Biochemist: The target is a DUF6883 domain-containing protein from Caulobacter: MKLPGGESVQIDPRKLVDYALSPTHPVGKHKARLFASRLGLTQADAPALEAALRIAAASQDATLIKSDAWGQRWQIDFMFQFGALSAMITSGWIVPADGSAVRLTSVFIARDPG

The starting design is a 79-residue minibinder: SEFEEFLEDLKESEYREVGEFLSEVMEQFKRGESSAEELRESFRNFVESSRYREQVEWFVDELEEMLDDFFDEIERERQ

Computed backbone of the complex, before any changes:
Amino acid sequence: MKLPGGESVQIDPRKLVDYALSPTHPVGKHKARLFASRLGLTQADAPALEAALRIAAASQDATLIKSDAWGQRWQIDFMFQFGALSAMITSGWIVPADGSAVRLTSVFIARDPG
Amino acid sequence: SEFEEFLEDLKESEYREVGEFLSEVMEQFKRGESSAEELRESFRNFVESSRYREQVEWFVDELEEMLDDFFDEIERERQ
């Protein structure tokens, strides 16, 4: 099953640079440390992560997590390779009930399944 | 919990007002004073009306997801 509208998603670059990849954001720093340690990926590399997220949204299988009056919450897990390193990425997406464009809600290094 | 730890980080940062509001939402839910849907709407209205709205730190979307996960966890414990 594919993310509805996944071929034309919105990704705010600030969500990557100023949050998920930010070593100084009070909450995002915990995500940023894992991106750096698992992939060597930092704020300067945000465009590479954004490109991978757009490709994943358009092509990967997605899981519907929840549907309510505000819209649909979807999750896409995908393997991301950056240089010689790779890690599983979890990304969250919202399909708004008001018909506005699908947008990225969250992105982080997936927990190891063991 | 991980969410409670994140709230403490928020309260010690420039996002203190958001952290305080979320803490109150959590307490109201634990006390059974409001439904998850009412509290999620309340949080969304707070963020849209707060001085942080224009900063658009997209961590707000993720905080909504974490709040939903927290609500689901508490509902499971209640049976």
């Amino acid at each position: 099953m594919k993310l509805p509208g996944g071929e034309s998603v919105q990704i705010d670059p600030r969500k990557l640079v100023d949050y998920a990849l930010s070593p100084t954001h009070p909450v995002g720093k915990h995500k940023a440390r894992l991106f750096a340690s698992r992939l060597g990926l930092t704020q300067a590399d945000a465009p590479a992560l954004e490109a991978a997220l757009r490709i994943a949204a358009a092509s990967q299988d997605a899981t519907l997590i929840k549907s309510d009056a505000w819209g649909q919450r979807w999750q896409i897990d995908f393997m991301f390779q950056f240089g010689a390193l790779s890690a599983m990425i979890t990304s969250g997406w919202i399909v708004p009930a008001d018909g506005s464009a699908v947008r990225l809600t969250s992105v982080f290094i997936a927990r190891d399944p063991g | 919990s991980e969410f409670e730890e994140f709230l403490e980080d928020l309260k010690e940062s420039e996002y203190r007002e958001v952290g305080e509001f979320l803490s109150e939402v959590m307490e109201q839910f634990k006390r059974g004073e409001s439904s998850a849907e009412e509290l999620r709407e309340s949080f969304r209205n707070f963020v849209e009306s707060s001085r942080y709205r224009e900063q658009v730190e997209w961590f707000v979307d993720e905080l909504e997801e974490m709040l939903d996960d927290f609500f689901d966890e508490i509902e499971r414990e209640r049976q």

How does it sit on the target?

Structural biologist: The binder's helix 4 lays acidic side chains along a basic surface. D61 pairs with target K15 and R103, E62 with K31, D69 with R73 and D72 with K66, while E65 hydrogen-bonds to target T105 and S106. In the preceding loop, W58 rests on target K15, and F59 on target Y19 and H25. Helix 1 and the loop after it cover target P26, V27 and H30, and helix 3 meets target W70. These structures, and every change in binding we discuss, are predictions rather than measurements.

Biochemist: What does E62D do in helix 4?

Structural biologist: It gives a predicted gain and becomes the current lead. Like glutamate, the shorter aspartate hydrogen-bonds to target Y19, lies against Y19 and S106, and pairs with K31. Binder E65 loses a backbone hydrogen bond to target R73, so the contacts don't explain the gain.

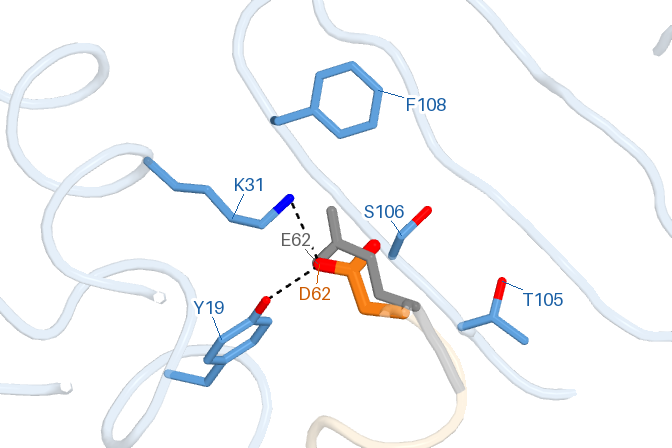
E62D near target Y19, K31 and S106, with the old side chain gray, the new one orange and target residues blue. These views use one predicted model apiece and draw its polar contacts as dashes; only those that persist from model to model count as bonds in the text.

Biochemist: And D61L/D68Q, on the same helix?

Structural biologist: That is a predicted loss. Binder D61 forms salt bridges with target K15 and R103, and in the current lead binder D68 pairs with target K66. The variant has no reliable placement. Removing charges that face basic residues probably hurts, though I can't divide the blame.

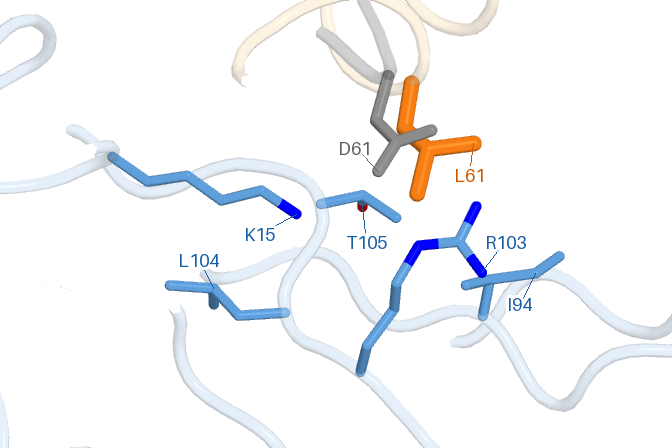
D61L, overlaid on the earlier design's pose, near target K15, R103 and T105.

Biochemist: What about S13V/D61E?

Structural biologist: The pair is predicted to diminish binding greatly. Binder S13, in a loop, touches target P26. Valine adds a branched side chain there, while glutamate keeps the charge at 61 but reaches farther. Either could spoil a close fit, but the new contacts are uncertain.

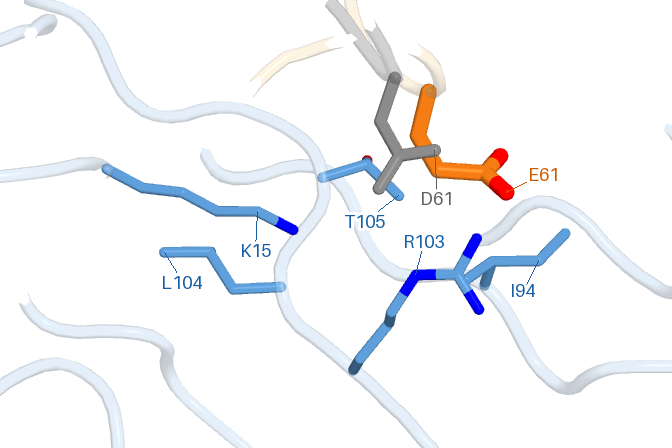
D61E, overlaid on the earlier design's pose, beside target K15, R103 and T105.

Biochemist: How does S13W/R44A fare?

Structural biologist: It brings a large predicted loss. Tryptophan may crowd target P26, and alanine in helix 3 removes most of the side chain that rests on target W70. Without a dependable model of the complex, both remain guesses.

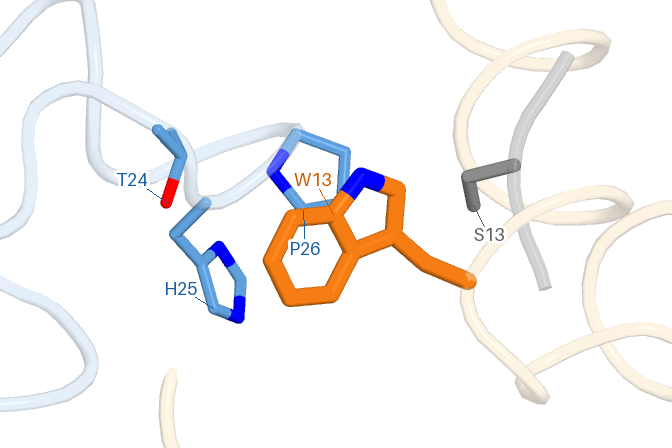
S13W beside target T24, H25 and P26.

Biochemist: What happens with the binder mutation D68N?

Structural biologist: Predicted binding falls. How this variant docks is unclear, but asparagine is about the size of aspartate and uncharged, which suggests that the salt bridge to target K66 matters.

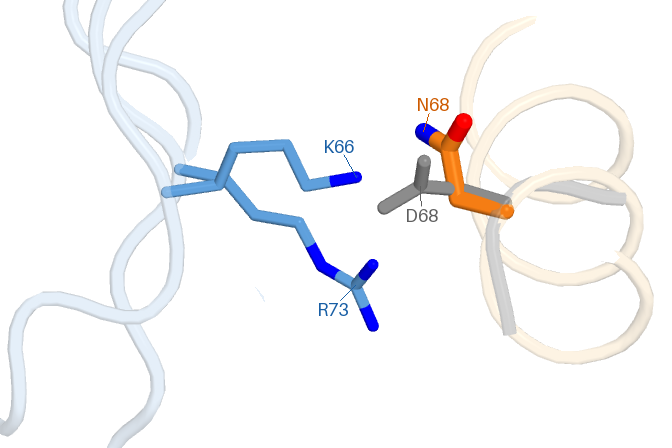
D68N, overlaid on the earlier design's pose, with target K66 and R73.

Biochemist: And E2K/D62Q?

Structural biologist: The predicted loss is large. In the current lead, E2 in helix 1 pairs with target R111, and D62 with target K31. Reversing one charge and neutralizing the other plausibly undoes those attractions, although the variant can't be placed with confidence.

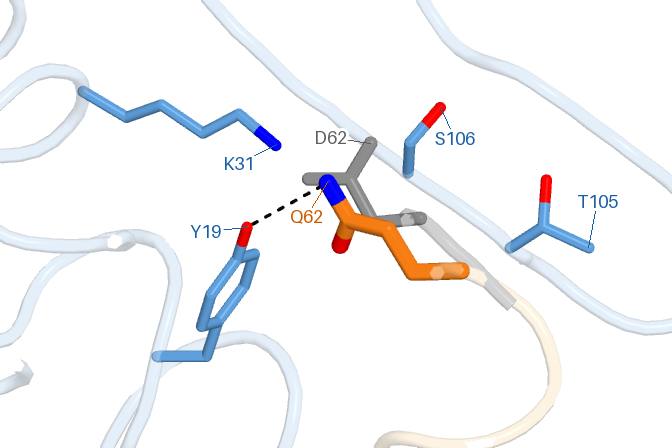
D62Q among target Y19, K31, T105 and S106.

Biochemist: What does D9Q do in helix 1?

Structural biologist: It is predicted to diminish binding. Binder D9 hydrogen-bonds to target H30. Glutamine can form hydrogen bonds too, but may be too long or miss the charge. Its own contacts are unresolved.

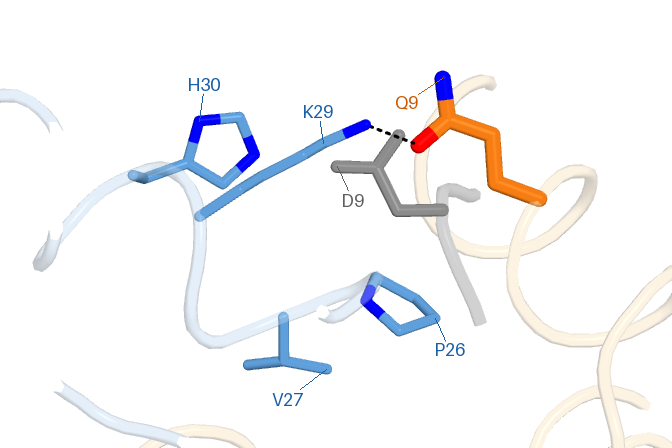
D9Q near target P26, V27 and H30.

Biochemist: And R44H in helix 3?

Structural biologist: Predicted binding is essentially unchanged, so the current lead keeps arginine. Both side chains lie against target W70, suggesting that either flat group can cover that ring.

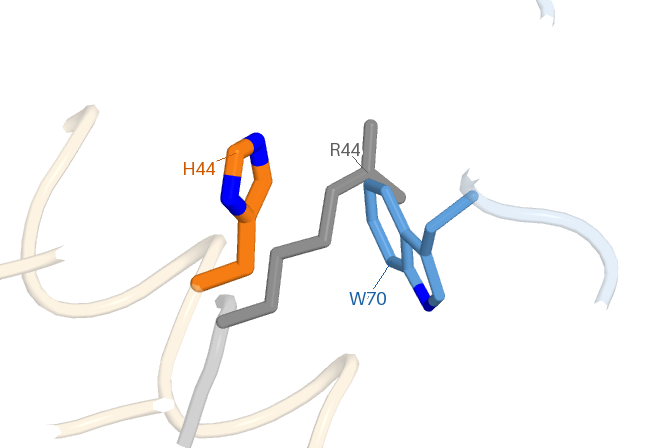
R44H beside target W70.

Biochemist: What about E41R, a turn away?

Structural biologist: That is predicted to boost binding, and it joins E62D in the current lead. Glutamate only grazes target W70, whereas arginine settles against it, perhaps because a long, positive side chain suits an aromatic face. Binder D62 also gains a hydrogen bond between its backbone and that of target T105.

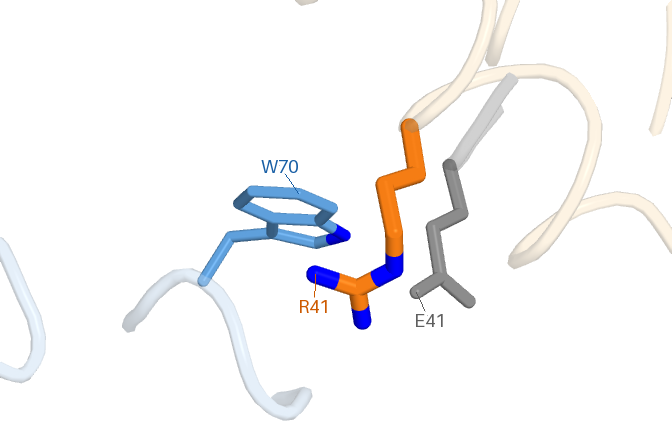
E41R beside target W70.

Biochemist: How about W58Y, in the loop before helix 4?

Structural biologist: It yields a large predicted gain and is carried forward. Tryptophan lies against target R14, K15 and D18. Tyrosine keeps R14 and D18 but trades K15 for target Y19 and H25, and binder E57 gains a salt bridge to target R14. The smaller ring may let the loop seat better.

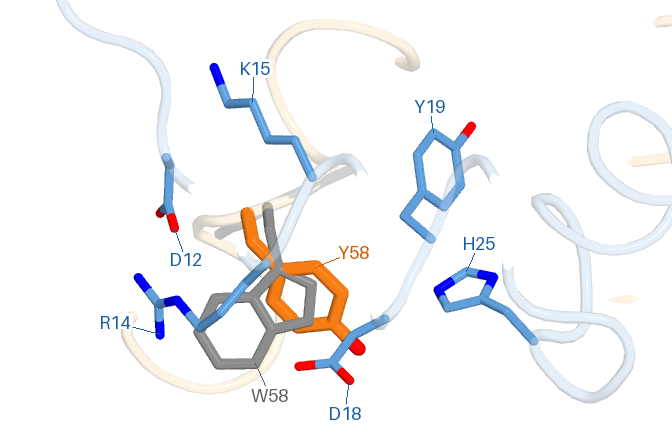
W58Y among target R14, K15, D18, Y19 and H25.

Biochemist: What does D68N do in this new background?

Structural biologist: Here it causes a large predicted loss. Binder D68 now pairs with both K66 and R73 of the target, while asparagine merely brushes R73. Binder D69 loses its bridge to R73 as well, so the charge at 68 seems to help hold this stretch in place.

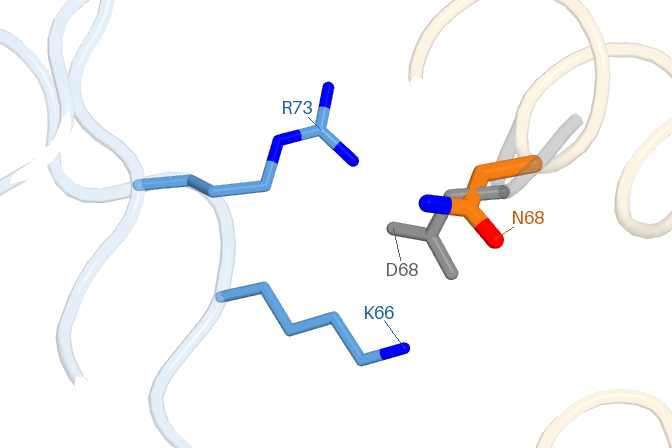
D68N with target K66 and R73.

Biochemist: And E2Y/D62M?

Structural biologist: Predicted binding drops sharply. Tyrosine gives up the bridge to target R111 and finds no stable partner. Methionine still touches target Y19, but loses the hydrogen bonds to Y19 and T105, the contact with S106 and the bridge to K31. Binder F6 also slips off target H30. Hydrophobic bulk seems a poor substitute for these acids, though neither mutation is isolated.

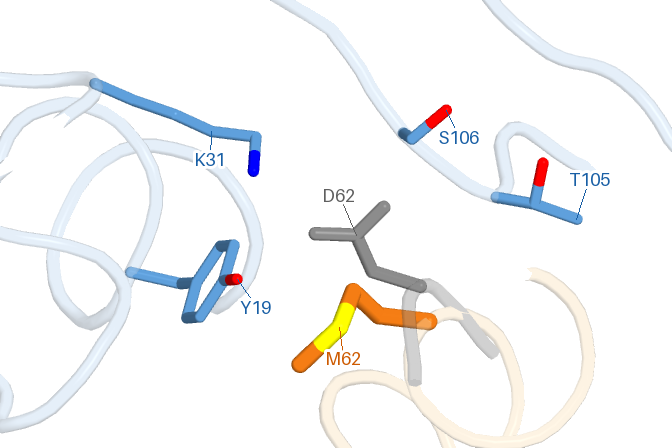
D62M near target Y19, K31, T105 and S106.

Biochemist: What comes of E65D in helix 4?

Structural biologist: A predicted loss. Aspartate keeps the bridge to target R73 and the hydrogen bonds to T105 and S106, and even adds a backbone hydrogen bond to R73. However, binder D68 loses its bridge to that arginine, so the cost may fall on a neighbor.

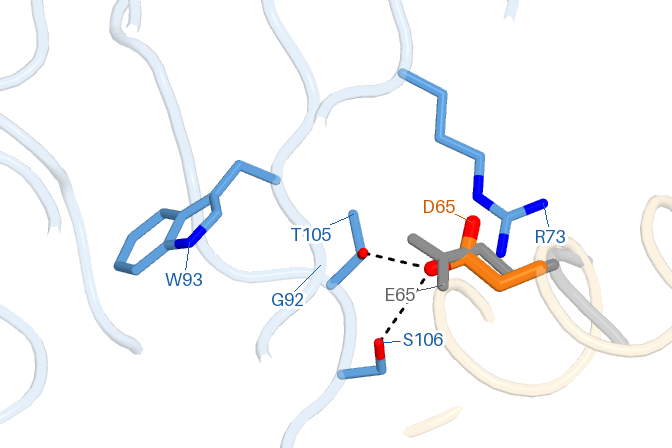
E65D beside target R73, T105 and S106.

Biochemist: And V25I in helix 2?

Structural biologist: It makes no appreciable predicted difference, and valine stays. Neither side chain has a lasting contact with the target.

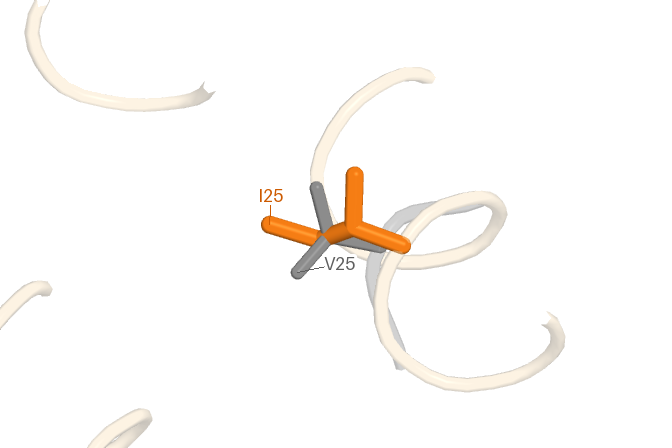
V25I, with no target residue close enough to be drawn.

Biochemist: What about R44H/E54R?

Structural biologist: Together they give a predicted gain, and both enter the current lead. Histidine keeps the contact with target W70. In the binder's loop, E54 scarcely reaches target R14, whereas R54 makes a backbone hydrogen bond to it. Binder Y58 gains a backbone hydrogen bond to target K15 but leaves H25, and binder E65 loses its bond to target S106. Since R44H alone is neutral in an earlier background, E54R is the likelier cause, perhaps by repositioning the loop.

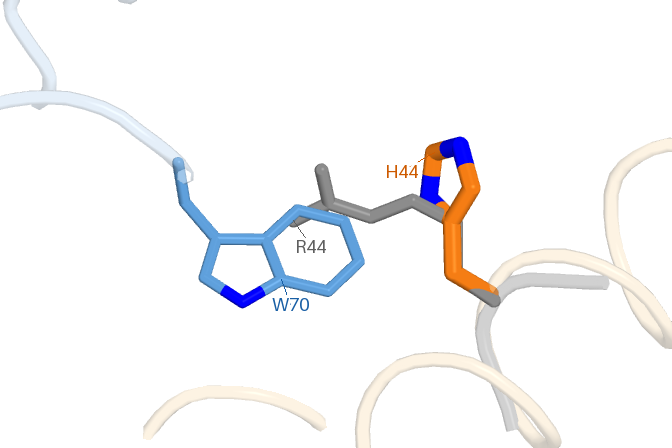
R44H next to target W70.

Biochemist: How does E65R fare?

Structural biologist: It is predicted to diminish binding. Arginine lies against target R73, S106 and F108 and hydrogen-bonds to S106, but it forfeits the bridge to R73 and puts positive charge near target K31. Binder R54 loses its bond to target R14, and binder D68 its bridge to target K66. The charge mismatch probably outweighs the new packing.

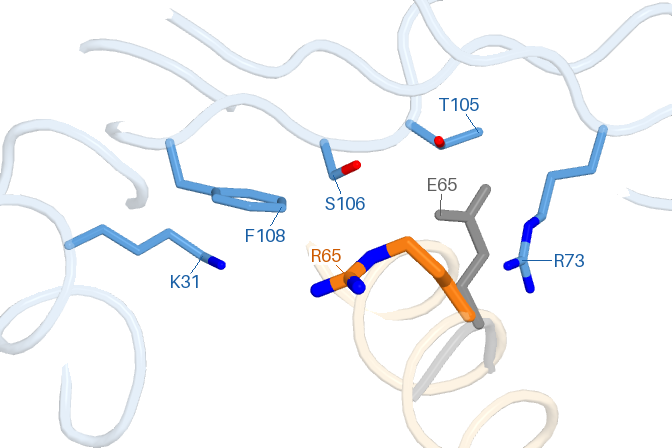
E65R among target K31, R73, S106 and F108.

Biochemist: Which design comes out best overall?

Structural biologist: The one carrying E41R/R44H/E54R/W58Y/E62D, with a large predicted gain over the start and a confidently modelled interface. Its sequence is: SEFEEFLEDLKESEYREVGEFLSEVMEQFKRGESSAEELRRSFHNFVESSRYRRQVEYFVDDLEEMLDDFFDEIERERQ

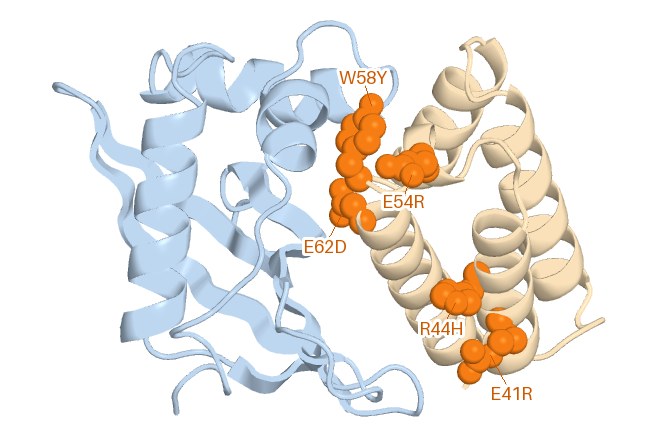
The whole final complex, with the target pale blue, the binder pale orange and side chains that differ from the start as orange spheres.

Biochemist: So what does this target want from a binder?

Structural biologist: The predictions favor an acidic face on helix 4, with binder positions 61, 62, 65, 68, 69 and 72 meeting target K15, R103, K31, R73 and K66. Length matters alongside charge: aspartate is preferred at 62, but glutamate at 65.

In the binder's loop, they favor tyrosine over tryptophan at 58, against target R14, D18 and Y19, and probably arginine at 54. Target W70 is best served by side chains that can lie against its ring, with arginine at binder position 41 and histidine or arginine at 44. In helix 1, aspartate at 9 suits target H30.

They argue against neutralizing binder D68, shortening or reversing E65, and putting glutamine at 9. Replacing binder E2, S13 or D61, removing the acid at 62, or trimming 44 to alanine also looks risky, though that evidence comes only from paired mutations.